A nanobody against an archaeal MoaD/ThiS family protein

The target is an archaeal member of the MoaD/ThiS family of small, ubiquitin-like sulfur carriers. The site is a largely hydrophobic patch on its sheet, together with an adjoining acidic loop. The binder is a 126-residue nanobody, numbered sequentially along the chain rather than by an antibody scheme.

Target sequence: MLITAHIDRENRTKPLALDRGANVSGLLRALGINPVTVIVARNGEVVMEDDELHDGDSLSIMSVVSGG

Starting nanobody: QVQLVESGGGPVEAGGSLRLSCAASGRTDSIDLMAWFRQAPGKEREFLSVLVLEFNVTSIADSVKGRFTMSRDPAKITVYLQMNGLKPEDTAVYYCAAKSGVIYSLLRRRDFYDDWGQGTQVTVSS

Predicted structure:
């Protein structure tokens, strides 16, 4: 499964290969990103940590200031 | 302190549409999240949608996806819930909620939100 992640703090877009059935939590783990520091959206819609990813997904990983 | 006032509820026929508004006032500069919940008679308060103000991104509950859309006024702290294709089972009191701080895993949880409006009644007749 191939997905594209845009990481706002790095101003970078990364392609990633993930196992089928991977969720947002798995994506963040693969990127080494602590989930309490971000939220993730797909097509302008927030996706939750347990939501499954699909082949060809384009995701925005947005850094949040709260918590700090 | 934050005050939230919902409006736009009322009776509507099945298949109809309503647009709810929630205006925030008071210490609104610290608001990071605004959300819609509803409570039908005899049921617990149910998550419908949340808007993350900084990024203007939303989450919509699966039960209403495709029928309900959340949006905001860019000029003020006012959010809307556009409800289309209304059904009798949508009959409930609709509540606006607000939170200072964003915790990703808690965005949809009722217990996370500190500030609540008094609610607006939506009644869908068949």
């Amino acid at each position: 499964m191939l997905i594209t992640a845009h990481i706002d703090r790095e101003n970078r877009t990364k392609p990633l290969a993930l196992d089928r059935g991977a969720n947002v939590s798995g994506l963040l783990r693969a990127l080494g990103i602590n989930p309490v520091t971000v939220i993730v959206a797909r097509n302008g819609e927030v996706v939750m940590e347990d939501d499954e990813l699909h082949d060809g997904d384009s995701l925005s990983i947005m850094s949040v200031v709260s918590g700090g | 302190q934050v005050q939230l006032v919902e409006s736009g509820g009322g009776p509507v026929e099945a298949g109809g549409s309503l647009r709810l508004s929630c205006a925030a006032s008071g210490r609104t500069d610290s608001i990071d999240l605004m959300a819609w919940f509803r409570q039908a008679p005899g049921k617990e308060r149910e998550f419908l949608s949340v808007l993350v103000l900084e990024f203007n991104v939303t989450s919509i509950a699966d039960s209403v996806k495709g029928r309900f859309t959340m949006s905001r006024d860019p000029a003020k702290i006012t959010v809307y819930l556009q409800m289309n294709g209304l059904k009798p089972e949508d009959t409930a009191v609709y509540y606006c909620a607000a939170k200072s701080g964003v915790i990703y895993s808690l965005l949809r949880r009722r217990d996370f939100y500190d500030d609540w409006g008094q609610g607006t009644q939506v009644t869908v007749s068949s």

At the start, V52, F55 and V57 of the binder's CDR2 cover the strand surface around target I39, A41 and M62, and binder T58 makes backbone hydrogen bonds with target G44 and V46. From CDR3, V102 meets target V64, Y104 lies between target I39 and E49, and L107 and R108 rest against target M48.

All structures and binding effects here are computed, not measured. Each variant is built on, and compared with, the best design so far, which I call the reference.

1. The verdict on G to P at position 101 is essentially unchanged predicted binding. Neither residue makes steady contact with the target from this spot in CDR3, although binder S59 loses its contact with target V46. The loop apparently tolerates a stiffer backbone without profiting from it, and the reference keeps glycine.

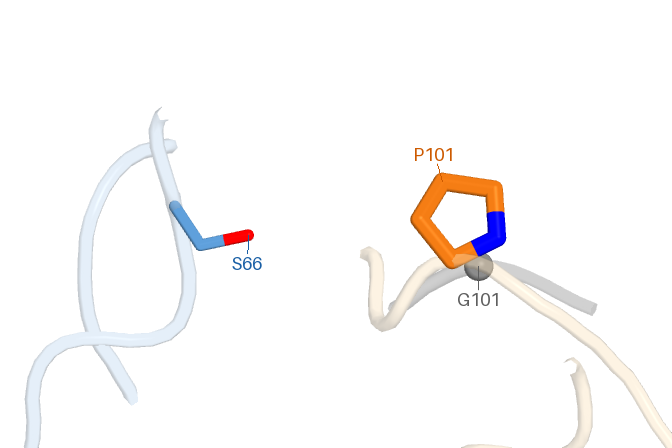
G to P at position 101 near target S66, with the old side chain gray, the new one orange and target residues blue, as in all the close-ups. Only one of the repeated predictions is pictured each time, with dashes for its possible hydrogen bonds; a bond that most other predictions lack is treated as absent in the text.

2. The variant with Y to R at position 104, set against the reference, is a weaker predicted binder. The tyrosine contacts target V24, I39, V40, V47, M48 and E49 and hydrogen-bonds to the V47 backbone. Arginine gains a salt bridge to E49 and bonds to the P35 and V38 backbones, but gives up much of that hydrophobic contact, while binder V52 and F55 come off target I39. The polar gains seem not to pay for the ring, so tyrosine stays.

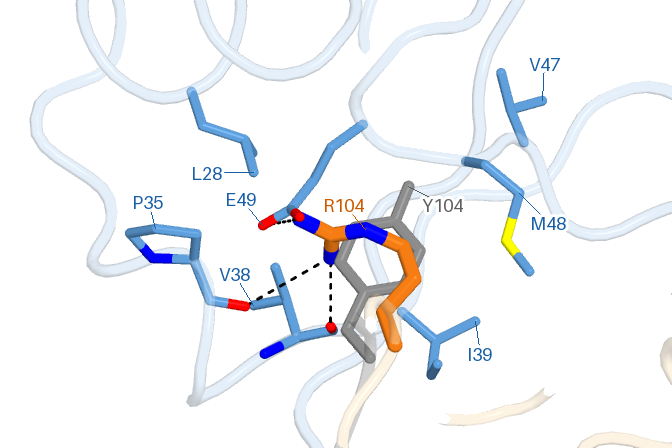
Y to R at position 104, with target P35, V38, I39, V47 and E49.

3. Swapping E to R at position 54 likely favors complex formation, and this variant becomes the reference. The CDR2 glutamate has no steady partner, the arginine only grazes target S63 and V64, and binder L107 leaves target M48. These contacts hardly explain the gain; a positive charge may simply suit an acidic target better.

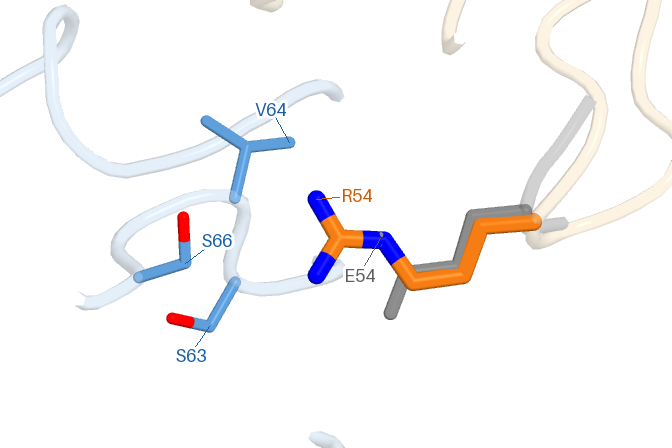
E to R at position 54, with target S63, V64 and S66.

4. What V to F at position 102 does, basically, is sharply reduce predicted binding. Phenylalanine keeps the valine's contact with target V64 and adds I39, but binder R108 loses target M48. Perhaps the ring is too bulky here and shifts CDR3. The swap is dropped.

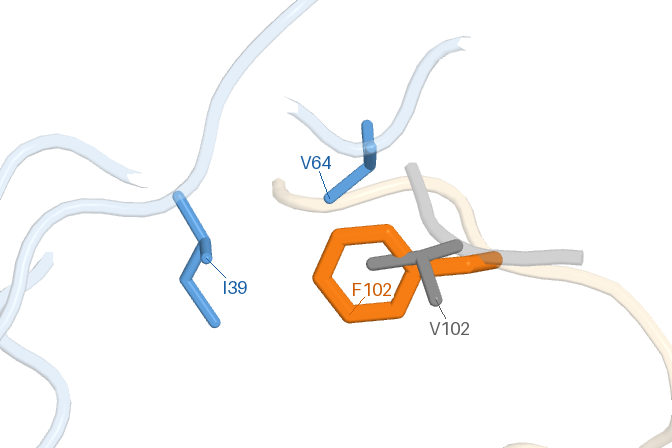
V to F at position 102, with target I39 and V64.

5. With Y to Q at position 104, the modelled association seems to deteriorate. Glutamine retains the hydrogen bond to the target V47 backbone and adds one to V40, yet no longer lies against V24, V40, V47 or E49. Binder V52 and F55 again leave target I39. Hydrogen bonding alone appears insufficient, and the reference stands.

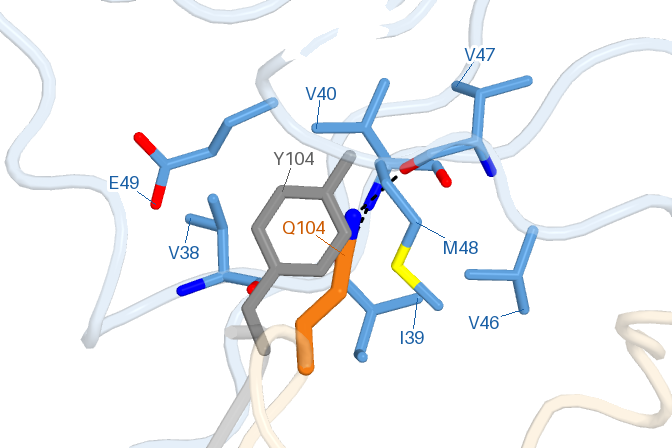
Y to Q at position 104, with target I39, V40, V46, V47 and M48.

6. If T to A at position 58, S to Y at position 59 and V to I at position 102 are applied together, predicted binding goes up, and all three enter the reference. Where serine only brushed target V46, Y59 lies against V46 and M48. A58 keeps the backbone bond to target V46 but not G44, and I102 still meets target V64. Binder L107 regains target M48, while binder V57 loses target M62. The ring at 59 is a plausible contributor, but this variant cannot apportion the credit.

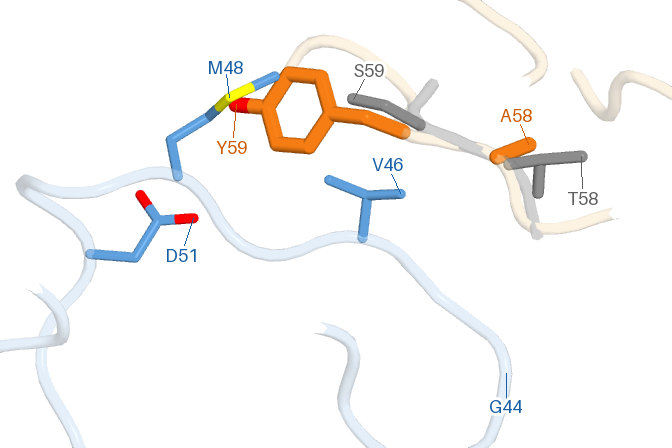
T to A at position 58 and S to Y at position 59, with target G44, V46 and M48.

7. The verdict on Y to R at position 104, now in the updated reference, is greatly reduced predicted binding. Arginine again pairs with target E49 and bonds to the V38 backbone, at the cost of the contacts with V24, V40 and V47. Binder V52 and F55 lose target I39 as before. Small gains elsewhere in both loops do not appear to compensate, and tyrosine is retained.

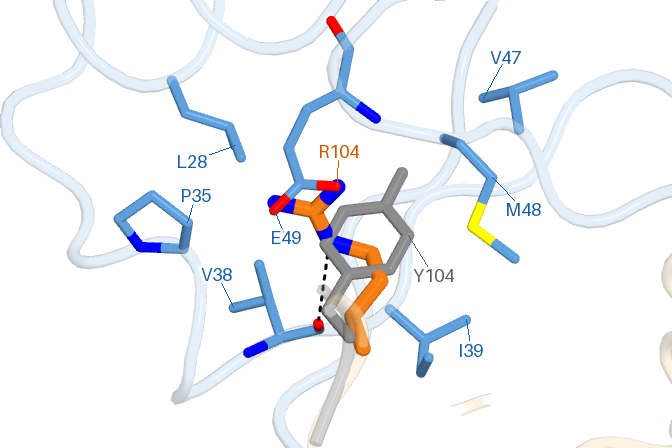
Y to R at position 104, with target V38, I39, M48 and E49.

8. The variant with Y to F at position 59 is a weaker predicted binder than the reference, and is set aside. Both rings lie against target V46 and M48, so the contacts do not explain the difference. The hydroxyl may suit the polar edge of this acidic loop, though no steady hydrogen bond shows up for it.

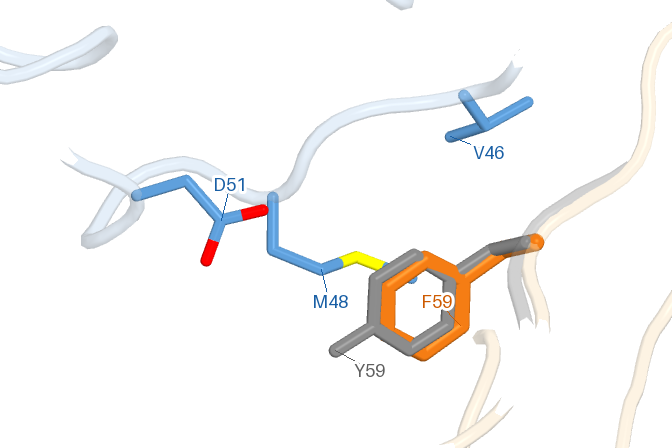
Y to F at position 59, with target V46, M48 and D51.

9. Swapping Y to W at position 104 likely leaves complex formation about as it was. Tryptophan preserves the tyrosine's contacts, including the hydrogen bond to the target V47 backbone, and extends to L28, P35 and V38. A large aromatic with a hydrogen-bond donor seems to be what fits, but the extra reach brings no clear gain, so the reference keeps tyrosine.

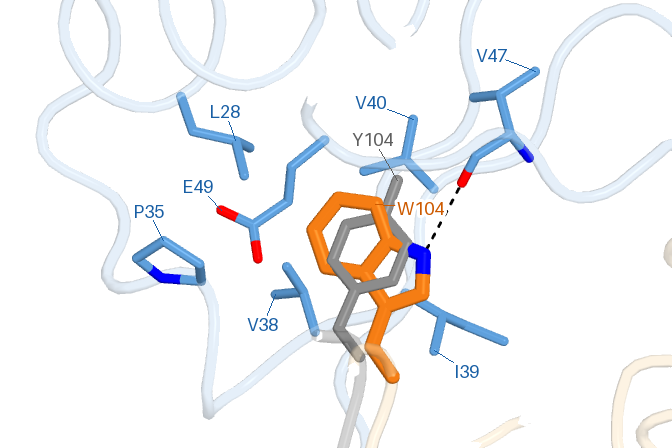
Y to W at position 104, with target L28, P35, V38, I39 and V47.

10. What R to E at position 54, A to P at position 58 and Y to S at position 59 do together is reduce predicted binding. E54 has no steady contact, S59 reaches target V46 but not M48, and P58 keeps the backbone bond to V46. Binder V57 picks up target E45 and M62. Undoing two earlier swaps may be the cost, and the proline cannot be judged separately. None is kept.

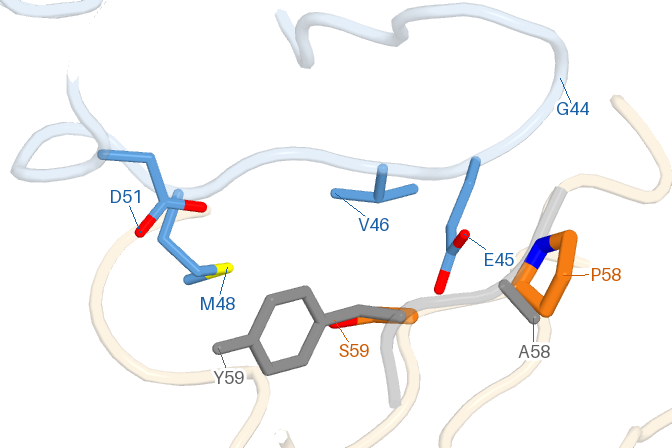
Y to S at position 59 and A to P at position 58, with target G44, E45, V46 and M48.

11. With A to I at position 58, I to V at position 102 and Y to M at position 104, the modelled association seems to weaken, and the reference stands. I58 restores the backbone bond to target G44, and V102 touches target I39 as well as V64. Methionine, however, holds only I39, V40 and E49, without the V47 hydrogen bond, and binder V52 and F55 leave I39. I suspect the missing ring, though it is not isolated here.

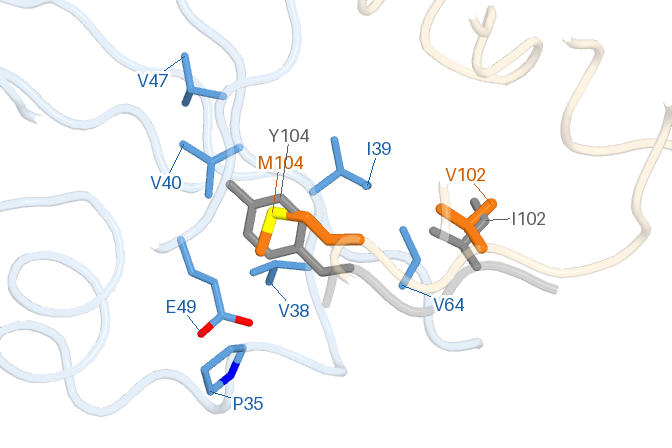
Y to M at position 104 and I to V at position 102, with target I39, V40, V47, E49 and V64.

12. If Y to L at position 104 is applied alone, predicted binding drops steeply. Leucine reaches only target I39 and M48 and has no side-chain donor for the V47 backbone. Hydrophobicity without the ring's reach and hydrogen bond seems inadequate, so the swap is discarded.

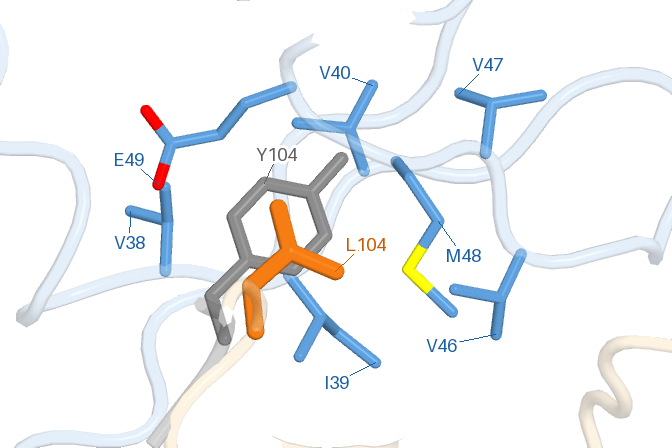
Y to L at position 104, with target I39, V40, V47, M48 and E49.

13. The verdict on Y to D at position 59 is reduced predicted binding. Aspartate still touches target V46 and M48, but binder L107 and R108 both lose M48, even as V57 and A58 gain contacts with target A41 and G44. A short carboxylate is probably a poor cover for hydrophobic residues in an already acidic loop. Y59 remains.

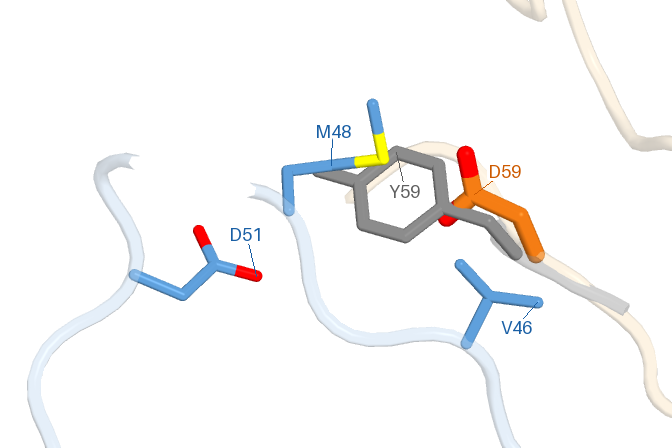
Y to D at position 59, with target V46, M48 and D51.

14. The variant with F to K at position 55, Y to L at position 104 and L to Q at position 107 is a far weaker predicted binder than the reference, and is dropped. It cannot be placed reliably on the target, so there are no new contacts to read. The old side chains covered target I39, M62 and M48, among others, and the leucine swap is already costly alone.

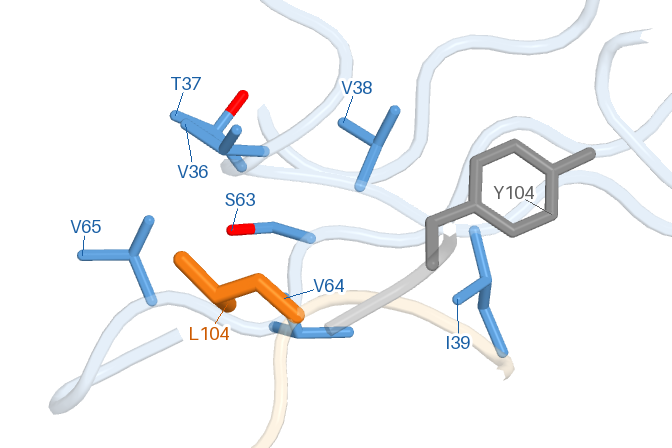
Y to L at position 104, with the variant laid onto the earlier design's pose near target V38, I39, S63 and V64.

15. Swapping V to M at position 57 likely favors complex formation, and this variant becomes the reference. Valine touches target G44 and V46; methionine keeps G44 and trades V46 for M62. Its longer, flexible side chain presumably fits better against the hydrophobic face of the sheet.

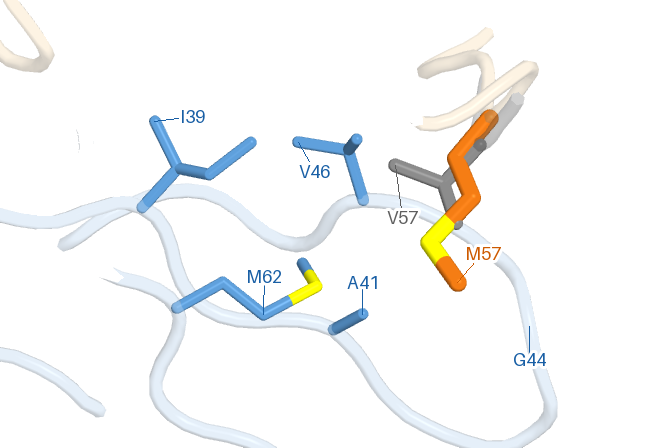
V to M at position 57, with target G44, V46 and M62.

16. What Y to F at position 59, Y to D at position 104 and R to Y at position 108 do together is cut predicted binding severely, leaving no trustworthy binding geometry. The swaps remove the hydroxyl at 59, put an acid in place of the ring beside target E49, and take away the salt bridge that R108 now makes with target D50. Any of these could contribute, and none is carried forward.

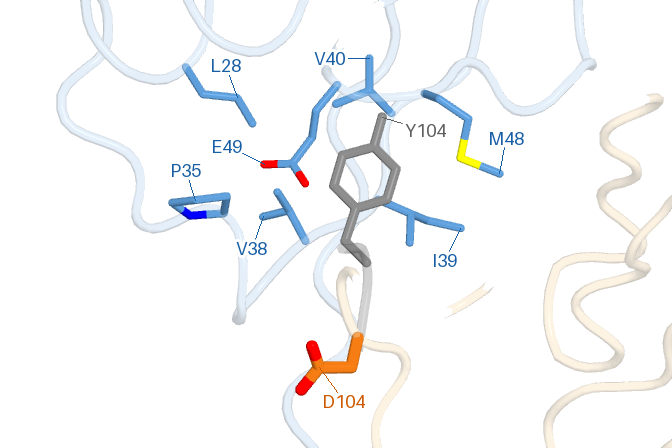
Y to D at position 104, with the variant laid onto the earlier design's pose near target I39, V40, M48 and E49.

17. With Y to G at position 59, the modelled association seems to deteriorate. Glycine merely skims target E45, V46 and M48. Binder F47 gains target M48 and CDR3 picks up contacts with target I39 and V24, but binder V52 and F55 lose I39. The rearrangement apparently cannot replace the tyrosine, which stays.

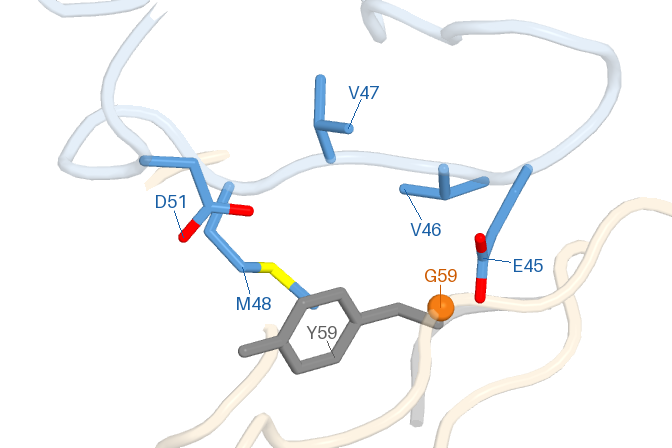
Y to G at position 59, with target E45, V46 and M48.

18. If R to I at position 54, A to S at position 58 and Y to F at position 104 are applied, predicted binding goes down, and the reference stands. F104 keeps broad hydrophobic contact, adding target V24 and L28, but cannot hydrogen-bond to V47. I54 has no steady partner, S58 keeps the backbone bond to target V46, and binder V52 and F55 leave target I39. The lost hydroxyl and the lost charge are both plausible causes.

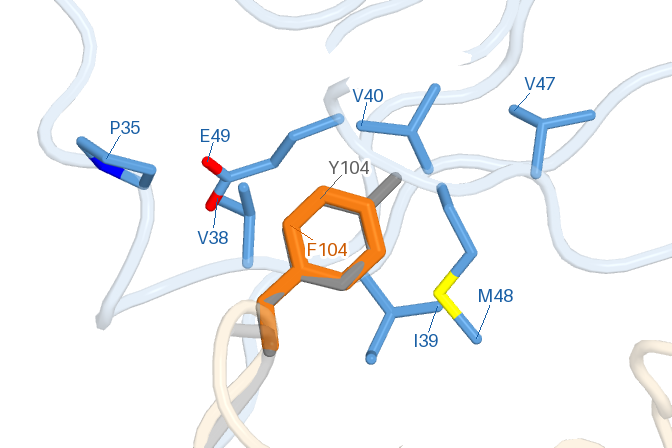
Y to F at position 104, with target I39, V40, V47, M48 and E49.

The best design overall is variant 15, which has a confidently modelled interface and is predicted to bind far better than the start. It carries E to R at position 54, V to M at position 57, T to A at position 58, S to Y at position 59 and V to I at position 102.

Final nanobody: QVQLVESGGGPVEAGGSLRLSCAASGRTDSIDLMAWFRQAPGKEREFLSVLVLRFNMAYIADSVKGRFTMSRDPAKITVYLQMNGLKPEDTAVYYCAAKSGIIYSLLRRRDFYDDWGQGTQVTVSS

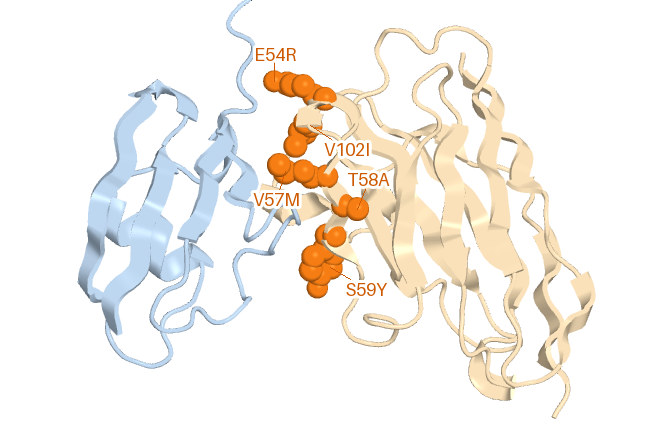
The whole final complex, with the target pale blue, the binder pale orange and the side chains that differ from the start as orange spheres.

For this target, the predictions favor a large aromatic at binder position 104 that lies between target I39 and E49 and hydrogen-bonds to the V47 backbone. Tyrosine and tryptophan serve about equally, whereas arginine, glutamine and leucine fall short. In CDR2 they favor tyrosine at 59 over target V46 and M48, methionine at 57 reaching target M62, and arginine rather than glutamate at 54, with the backbone of 58 bonded to target V46. The best design also keeps V52 and F55 on target I39, a branched aliphatic at 102 against target V64, and L107 and R108 on target M48, with R108 paired to target D50. The changes to avoid are phenylalanine at 102; phenylalanine, aspartate or glycine at 59; and trading the ring at 104 for polar contacts, even a salt bridge.